# Side-chain changes in a minibinder against a SocA-like Panacea domain

A phenylalanine near the C terminus, set among aliphatic side chains, marked the binding site on the target, an antitoxin SocA-like Panacea domain-containing protein from Pseudomonadota.

Target sequence: MFNEKKVSQMAAFFLEKGHGSMPVLKLMKLLYLADRESMDRYDEPISGDRMVSMPHGPVLSRTLELINGECSDTNDWSHWVTGRAGYEVGSAKHGPLNRDSLGALSDADIEVLTDTWDRFGQLGKYEIRDLTHTMCGEWTDPKGSMNPIPPRDVFLALGRNMQQANEAQERLAEAAIVDRLFATI

Starting binder sequence: GVQDLTKAELEEFIPILREYVSKKIILVAKRIGEGDEGRTKRNTGKRDESANRASKLEARLAELNS

A model of the two together, with the target as the first chain:
């Protein structure tokens, strides 16, 4: 299930690494690649967002709505991330980011984010976009629209066999039901 | 919170959570057999968190039935 607290803190992590701001396109790709890496290591994304194929590569759909200011309840997001200014987004926080302030993220999540930045943080926005078109085998050209990316397709692209990918997708669907029950309490 | 749930809601949610916990028990055993320490630790944490949540709902249902 989508966790706004987690994705907000993932964005804060990358924005601090990017010295307080970065292009929307780059931030989106870093967030997507971090979720994808967590799926590879742990069979679970960090944010729990819905992955979709768009013409400019894969995105996290609810997170893109947050970036674009298209959500009505954004307290967690706006605590960490300023509204977009043209094609840029910025950190709402000043100064160095304290690990203790990222309490929604586990140490394993921080390792994934660190490794994702070390691998891709140097790339320009168009370089990282082009990379996701080739590296992310789950991406399909939506021909001017958007196509859902089922978790199974991500797990297959990461090298799982079909049975493993189906089981991993089923486990994510069950976890989402449990998370939804506790969100309504 | 838990105290806001009706008896009917507790009776609906507890079986869902207990099935989830049971599946996590199996998954942890599989990860131990595979020697995957990272996934074992993460899946154990998910199992324990979910089991604790289920126990809280069960305790509340027992209060309503007393």
């Amino acid at each position: 299930m989508f966790n706004e607290k987690k994705v907000s803190q993932m964005a804060a992590f990358f924005l601090e690494k990017g010295h307080g701001s970065m292009p929307v396109l780059k931030l989106m790709k870093l967030l997507y690649l971090a979720d994808r890496e967590s799926m590879d290591r742990y069979d679970e994304p960090i944010s729990g967002d819905r992955m979709v194929s768009m013409p400019h590569g894969p995105v996290l759909s609810r997170t893109l709505e947050l970036i674009n200011g298209e959500c009505s309840d954004t307290n967690d997001w706006s605590h960490w991330v300023t509204g977009r200014a043209g094609y840029e987004v910025g950190s709402a926080k000043h100064g160095p980011l304290n690990r203790d302030s990222l309490g929604a993220l586990s140490d394993a999540d921080i390792e994934v984010l660190t490794d994702t930045w070390d691998r891709f943080g140097q790339l320009g926005k168009y370089e990282i976009r082009d990379l996701t078109h080739t590296m992310c085998g789950e991406w399909t050209d939506p021909k001017g629209s958007m196509n859902p990316i089922p978790p199974r397709d991500v797990f297959l692209a990461l090298g799982r066999n079909m049975q493993q990918a189906n089981e991993a997708q089923e486990r994510l669907a069950e976890a989402a039901i449990v998370d939804r029950l506790f969100a309504t309490i | 919170g838990v105290q806001d749930l009706t008896k009917a809601e507790l009776e609906e949610f507890i079986p869902i959570l207990r099935e989830y916990v049971s599946k996590k028990i199996i998954l942890v055993a599989k990860r131990i057999g595979e020697g995957d320490e990272g996934r074992t630790k993460r899946n154990t944490g998910k199992r324990d968190e979910s089991a604790n949540r289920a126990s809280k709902l069960e305790a509340r249902l027992a209060e309503l039935n007393s």

All structures and binding effects described here were computed, and none was measured.

The 66-residue binder met the target mainly through two helices. Its Leu5, Phe13, Leu17, Tyr20 and Arg53 lay along a largely hydrophobic target stretch that included Val178, Leu181, Phe182 and Ile185. Its Arg31, Arg39, Arg42 and Lys46 faced an acidic patch running from target Asp40 to Glu44. Each variant was made from, and compared with, the best design so far, called the parent.

## 1. I16W/E49R

The double mutation I16W/E49R was predicted to boost binding. In binder helix 1, Ile16 had only grazed target Ile177, whereas the larger tryptophan rested against Ile177 and Val178. Position 49, in helix 2, made no consistent contact as either glutamate or arginine. Binder Lys23 stopped packing against target Glu174, and binder Lys30 lost its salt bridge to target Glu167. Neither mutation could be credited alone, and both were carried into the new parent.

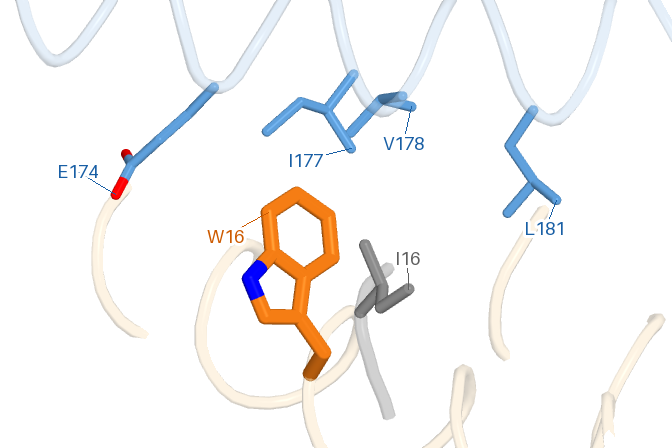
I16W, with the old side chain in gray, the new one in orange, and target Glu174, Ile177, Val178 and Leu181 in blue. In every panel, a dashed line is a polar contact in that particular model; only those that persist from model to model count as bonds in the text.

## 2. K24W/R39G

Predicted binding was weaker with K24W/R39G. Arg39, in binder helix 2, had hydrogen-bonded to the backbone of target Asp40 and Arg41 and formed a salt bridge with Asp43. Glycine merely brushed target Tyr42. In helix 1, position 24 exchanged a marginal contact with target Arg171 for one with Glu44. Losing the arginine's polar bonds was a plausible cause, although the tryptophan may have contributed. The parent was kept.

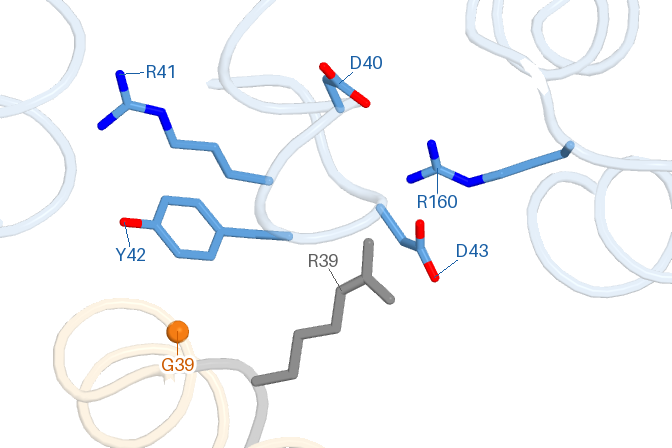
R39G beside target Asp40, Arg41, Tyr42, Asp43 and Arg160.

## 3. R31K/L57F

With R31K/L57F, predicted affinity decreased sharply. In the parent, Arg31 of helix 1 formed a salt bridge with target Asp43 while lying near the like-charged Arg171, and Leu57 of helix 2 leaned on target Phe182. The variant could not be placed reliably on the target, so its contacts were unknown. Either lysine's shorter reach or phenylalanine's bulk might have been responsible, and neither mutation was retained.

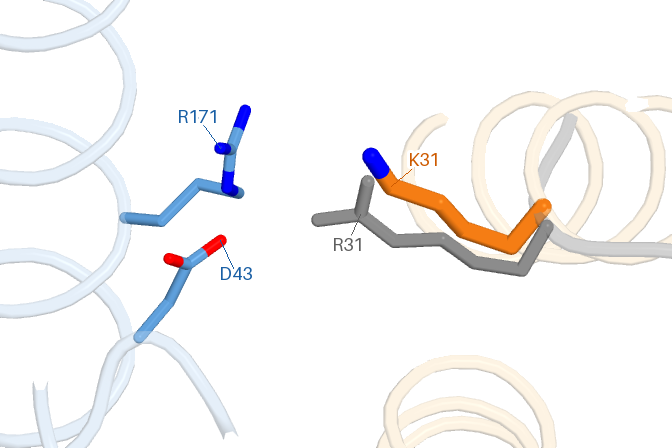
R31K with target Asp43 and Arg171.

## 4. L5Q

L5Q made the design much less likely to bind, by the model. Leu5, in the binder's N-terminal loop, had nestled against Ile185, the target's last residue. No dependable binding arrangement emerged with glutamine. Since the two side chains are similar in size, the loss suggested that a polar amide was a poor partner for the nonpolar isoleucine. Leucine stayed.

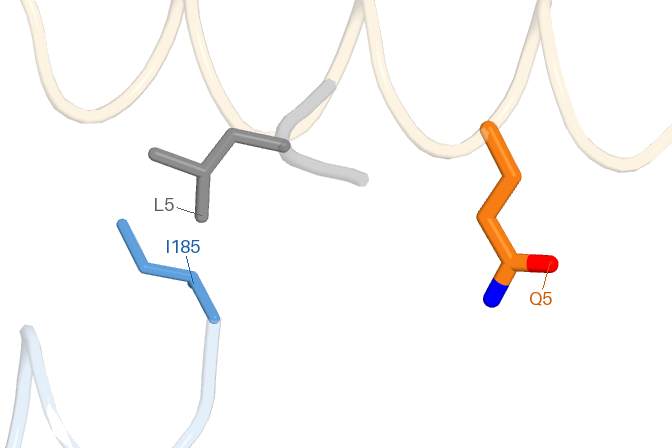
L5Q near target Ile185, with the variant laid onto the parent's pose.

## 5. R31A/K46Y

R31A/K46Y was predicted to diminish binding greatly. Binder Arg31 had paired with target Asp43, while Lys46 in helix 2 had both packed against target Glu44 and formed a salt bridge with it. The variant's position on the target was uncertain. Removing positive charge opposite the acidic loop was a possible explanation, but the two effects could not be separated, and the pair was discarded.

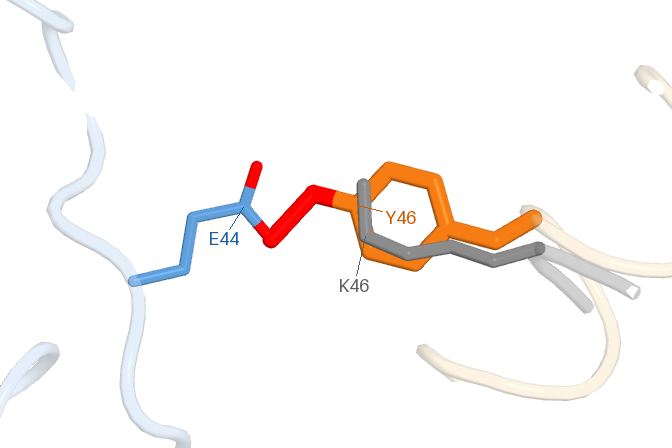
K46Y beside target Glu44.

## 6. E19D

Predicted binding was essentially unchanged by E19D. Neither glutamate nor aspartate at this position in binder helix 1 made lasting contact with the target. Shortening the side chain while preserving its charge apparently mattered little, and the parent remained as it was.

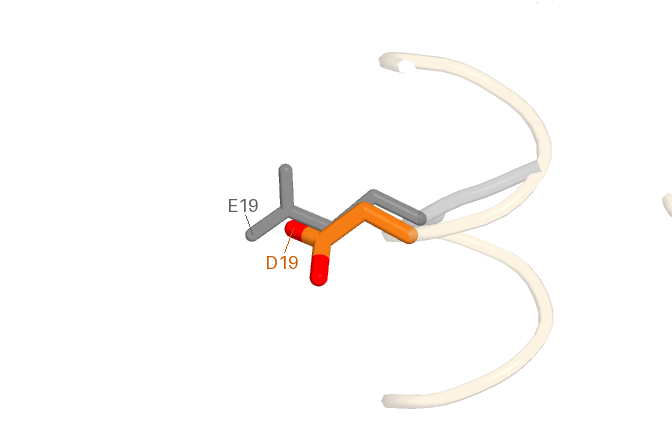
E19D, with no target residue close enough to be drawn.

## 7. R39K

R39K greatly reduced predicted binding. Binder Arg39 had engaged both the backbone of target Asp40 and Arg41 and the carboxylate of Asp43, but the lysine variant found no convincing placement. Lysine keeps the charge yet lacks the flat guanidinium group that lets arginine donate hydrogen bonds across a broad front. Charge alone therefore seemed insufficient, and arginine was retained.

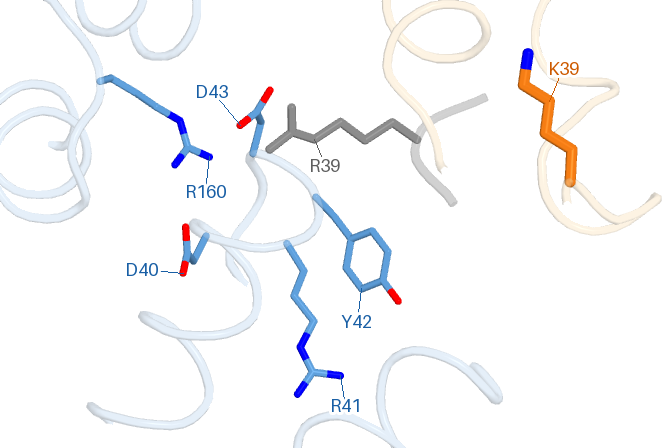
R39K laid onto the parent's pose, near target Asp40 through Asp43 and Arg160.

## 8. R53M

Predicted affinity increased with R53M. Arg53, in binder helix 2, had lain against target Phe182, and methionine kept that contact while also reaching Ile185. Binder Val2 gained contact with Ile185 too, although binder Leu17 and Tyr20 lost their respective contacts with target Phe182 and Ala175. A flexible, uncharged side chain probably suited this hydrophobic surface better than one ending in a charge. The variant became the parent, now carrying I16W/E49R/R53M.

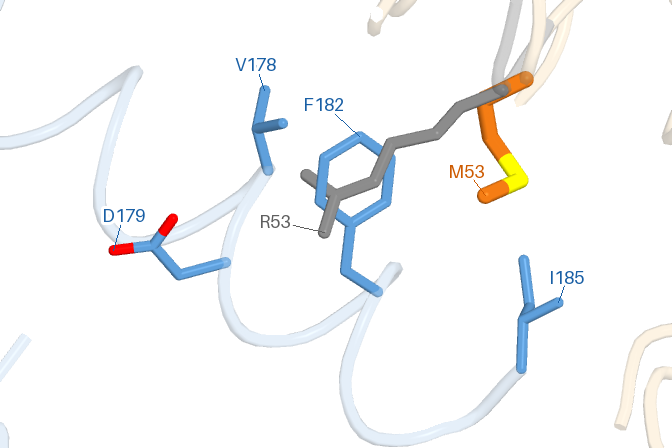
R53M with target Val178, Asp179, Phe182 and Ile185.

## 9. R49D

Predicted binding was far weaker after R49D. In the current parent, Arg49 of helix 2 rested against target Phe182, and aspartate did so too, so the contacts alone did not explain the result. One possibility was that a negative charge was unfavorable near target Asp179. Aspartate also supports helices poorly. The mutation was dropped.

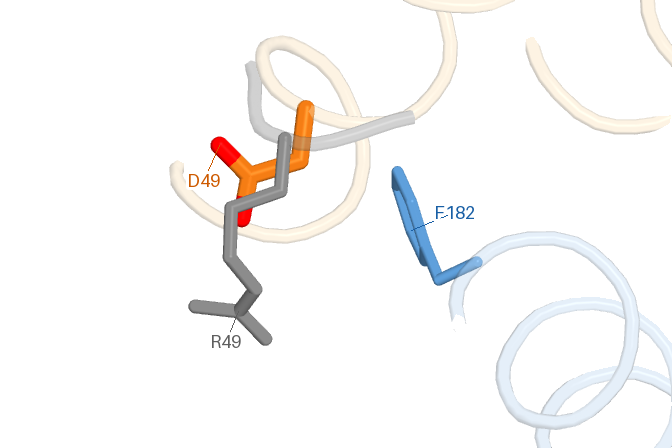
R49D beside target Phe182.

## 10. R49I

R49I was predicted to diminish binding, though less severely than R49D. Isoleucine also preserved the binder's contact with target Phe182, so touching the ring was evidently not all that mattered. The order of preference, positive over neutral over negative, was consistent with an electrostatic contribution at this position. The parent kept Arg49.

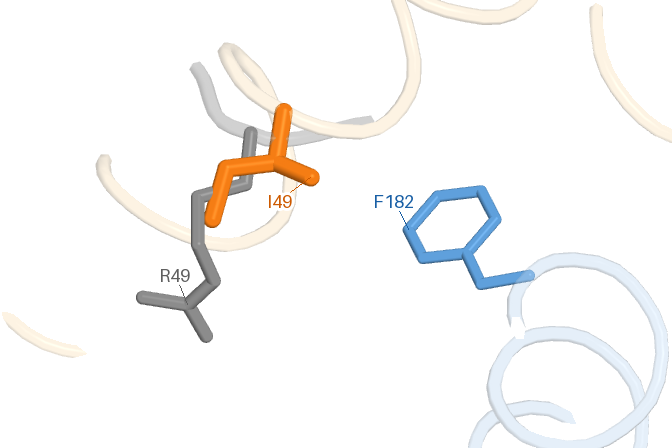
R49I beside target Phe182.

## 11. W16I

W16I, which restored the starting residue, improved predicted binding. Binder Trp16 had covered target Glu174, Ile177 and Val178, whereas isoleucine settled against Leu181. Binder Leu17 also met Leu181, and binder Phe13 gained target Thr184 and Ile185, while binder Val2 lost Ile185. The smaller residue may have let helix 1 sit more snugly along the target's hydrophobic end.

This pointed to E49R as the source of the gain in variant 1, although Met53 had since changed the background. The new parent carried E49R/R53M.

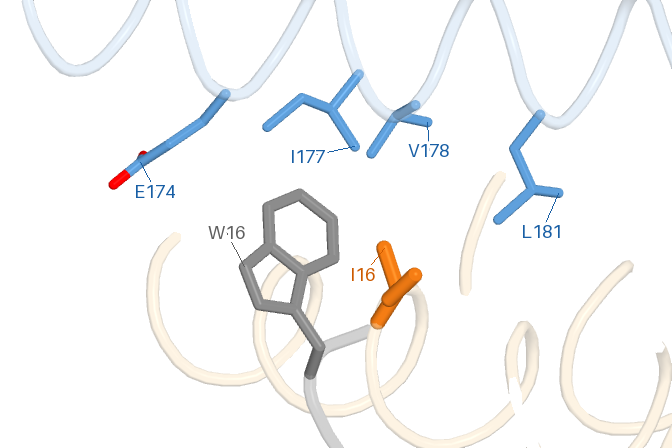
W16I with target Glu174, Ile177, Val178 and Leu181.

## 12. L17G

By the model, the L17G variant was far less likely to bind. Leu17, in binder helix 1, had pressed against target Leu181, and with glycine no well-defined complex was obtained. Glycine removes the hydrophobic side chain and tends to loosen a helix, and either effect could have accounted for the loss. The parent stood.

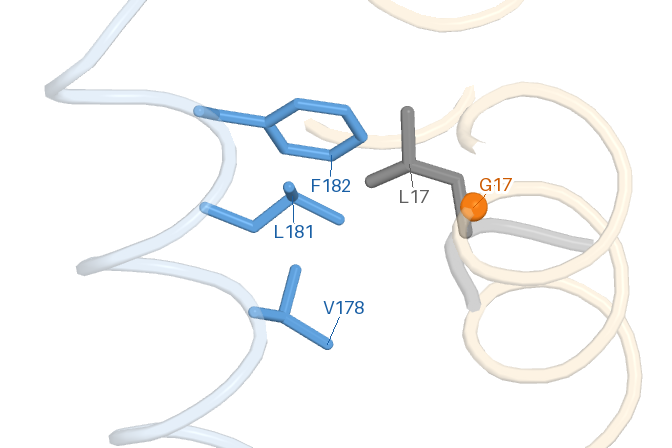
L17G near target Val178, Leu181 and Phe182.

## 13. L17V

L17V also caused a large decrease in predicted affinity. Valine contacted target Phe182 in place of Leu181, while binder Phe13 lost target Thr184 and binder Leu57 lost target Ile185. Hydrophobicity alone was apparently not enough: the shorter, beta-branched valine seemed to disturb the surrounding fit. Together with the glycine result, this suggested a need for leucine's length and shape, and Leu17 was kept.

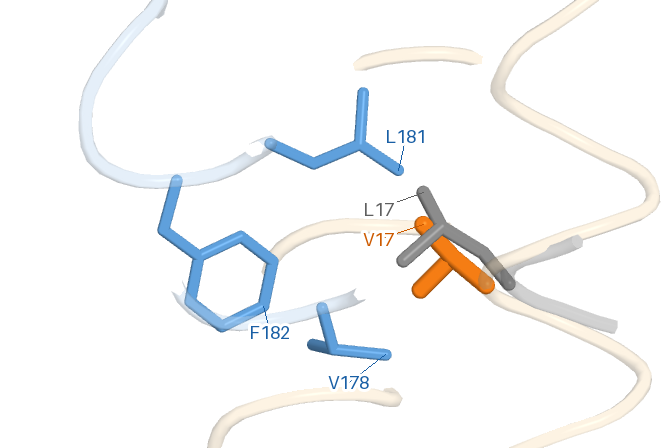
L17V near target Val178, Leu181 and Phe182.

## 14. R39K/R42M

Predicted binding was much reduced by R39K/R42M, both in binder helix 2. Lys39 formed a salt bridge with target Asp40 but lacked arginine's backbone hydrogen bonds and its pairing with Asp43. Binder Arg42 had lain against target Tyr42 and Glu44, whereas methionine held no persistent contact. Binder Lys46 moved from target Glu44 to Val178 and Asp179, and binder Leu5 left target Ile185, suggesting a shifted interface. R39K alone had been damaging in an earlier parent, so the share due to R42M was unclear. Neither was adopted.

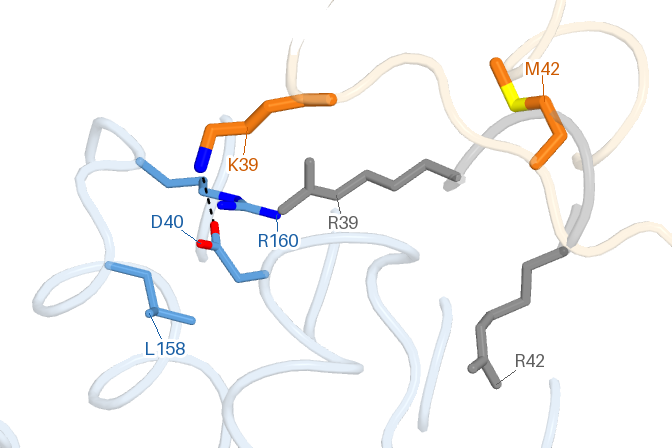
R39K/R42M with target Asp40, Leu158 and Arg160, the parent binder laid onto the variant's pose.

## 15. R39K

Made alone in the current parent, R39K again gave far weaker predicted binding. Lysine lost the hydrogen bonds to the backbone of target Asp40 and Arg41 and the salt bridge to Asp43, yet remained near the target's positively charged Arg160. Binder Lys46 also lost its salt bridge to target Glu44. New bonds from binder Lys24 to Glu44, and from binder Arg42 to target Ser38 and the Glu44 backbone, evidently did not compensate. The result supported a specific role for the guanidinium group, and Arg39 stayed.

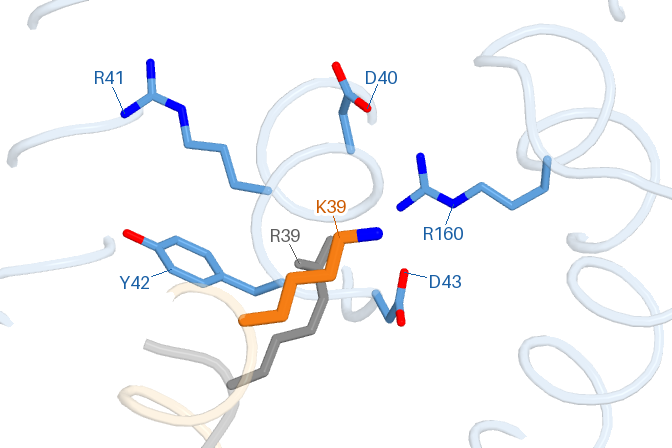
R39K beside target Asp40, Arg41, Tyr42, Asp43 and Arg160.

## 16. R31Y

R31Y left predicted affinity about the same. Binder Arg31 had formed a salt bridge with target Asp43 close to target Arg171, and tyrosine only skimmed both. The lost attraction may have been offset by relief from repulsion, especially as binder Lys30 was no longer near Arg171 either. This tolerance cast suspicion on L57F and K46Y in variants 3 and 5, although lysine and alanine at position 31 were never tested alone. The parent was not replaced.

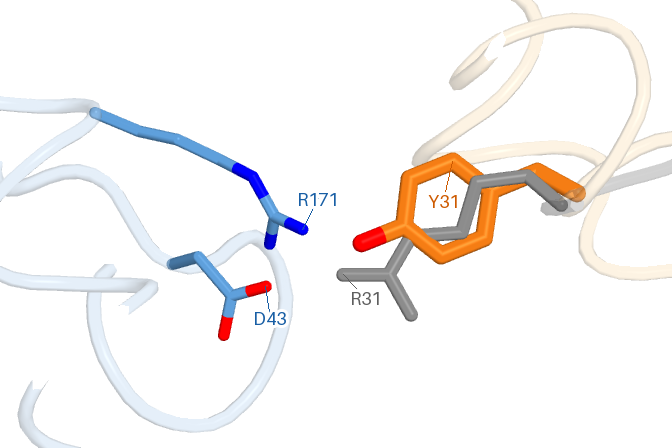
R31Y with target Asp43 and Arg171.

## 17. Y20V

Y20V was predicted to diminish binding severely. The ring of Tyr20, in binder helix 1, had spread across target Glu174, Ala175 and Val178, and the valine variant had no trustworthy binding position. Valine was probably too small to span those neighboring turns of the target helix. Tyrosine was retained.

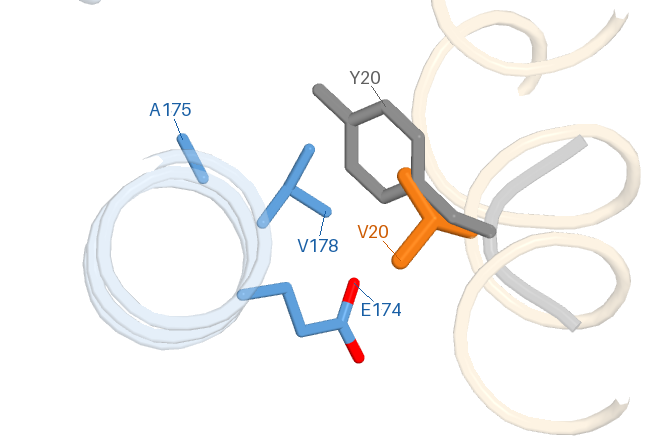
Y20V with target Glu174, Ala175 and Val178.

## 18. L17P/Y20I

Predicted affinity decreased steeply with L17P/Y20I. Binder Leu17 had contacted target Leu181, and Tyr20 had covered target Glu174, Ala175 and Val178. The variant could not be positioned with any certainty. Proline likely disrupted helix 1, and isoleucine may have shared valine's limited reach, but their contributions were not separable. Neither was carried forward.

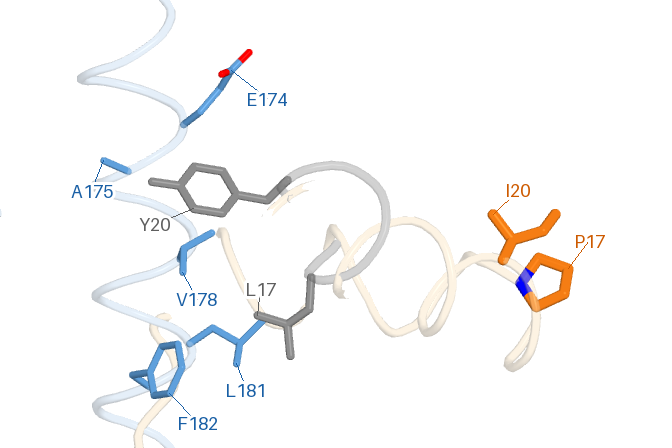
L17P/Y20I laid onto the parent's pose, with target Glu174, Ala175, Val178, Leu181 and Phe182.

## The final design and what the target favored

The best design overall was variant 11, which differed from the start by E49R/R53M.

Final binder sequence: GVQDLTKAELEEFIPILREYVSKKIILVAKRIGEGDEGRTKRNTGKRDRSANMASKLEARLAELNS

Its predicted binding was far stronger than that of the starting design, and its interface was modelled with confidence. In this complex, binder Arg49 lay against target Phe182 and formed a salt bridge with Asp179, consistent with the charge preference seen at that position.

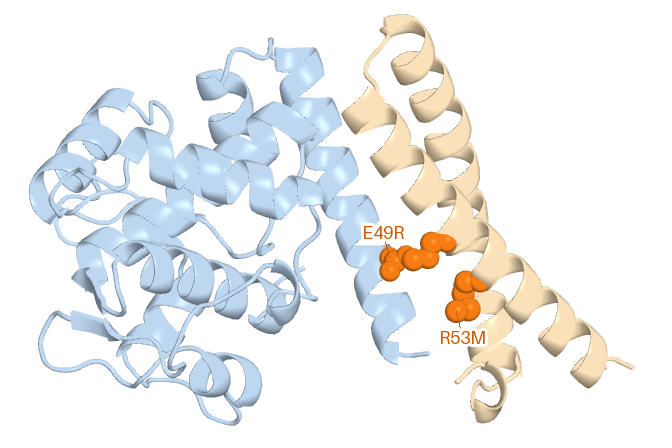
The whole final complex, with the target in pale blue, the binder in pale orange and the side chains changed by E49R/R53M as orange spheres.

Along the target's C-terminal stretch, the predictions favored well-fitted hydrophobic side chains on the binder: leucine at 5 against Ile185, leucine at 17 against Leu181, a broad tyrosine ring at 20 over Glu174, Ala175 and Val178, and methionine at 53 against Phe182 and Ile185. Isoleucine was preferred to tryptophan at 16. Binder Phe13 and Leu57 completed this surface, though neither was varied alone.

Among the binder's charged positions, the predictions favored arginine at 49, beside target Asp179, and arginine at 39, where it engaged both the target backbone and Asp43. Binder Arg42 and Lys46 faced target Glu44 but were changed only in double mutants, while position 31 tolerated tyrosine and position 19 aspartate. The changes to avoid, by the model, were lysine at 39, aspartate or isoleucine at 49, a polar residue such as glutamine at 5, and smaller or helix-breaking residues at 17 and 20.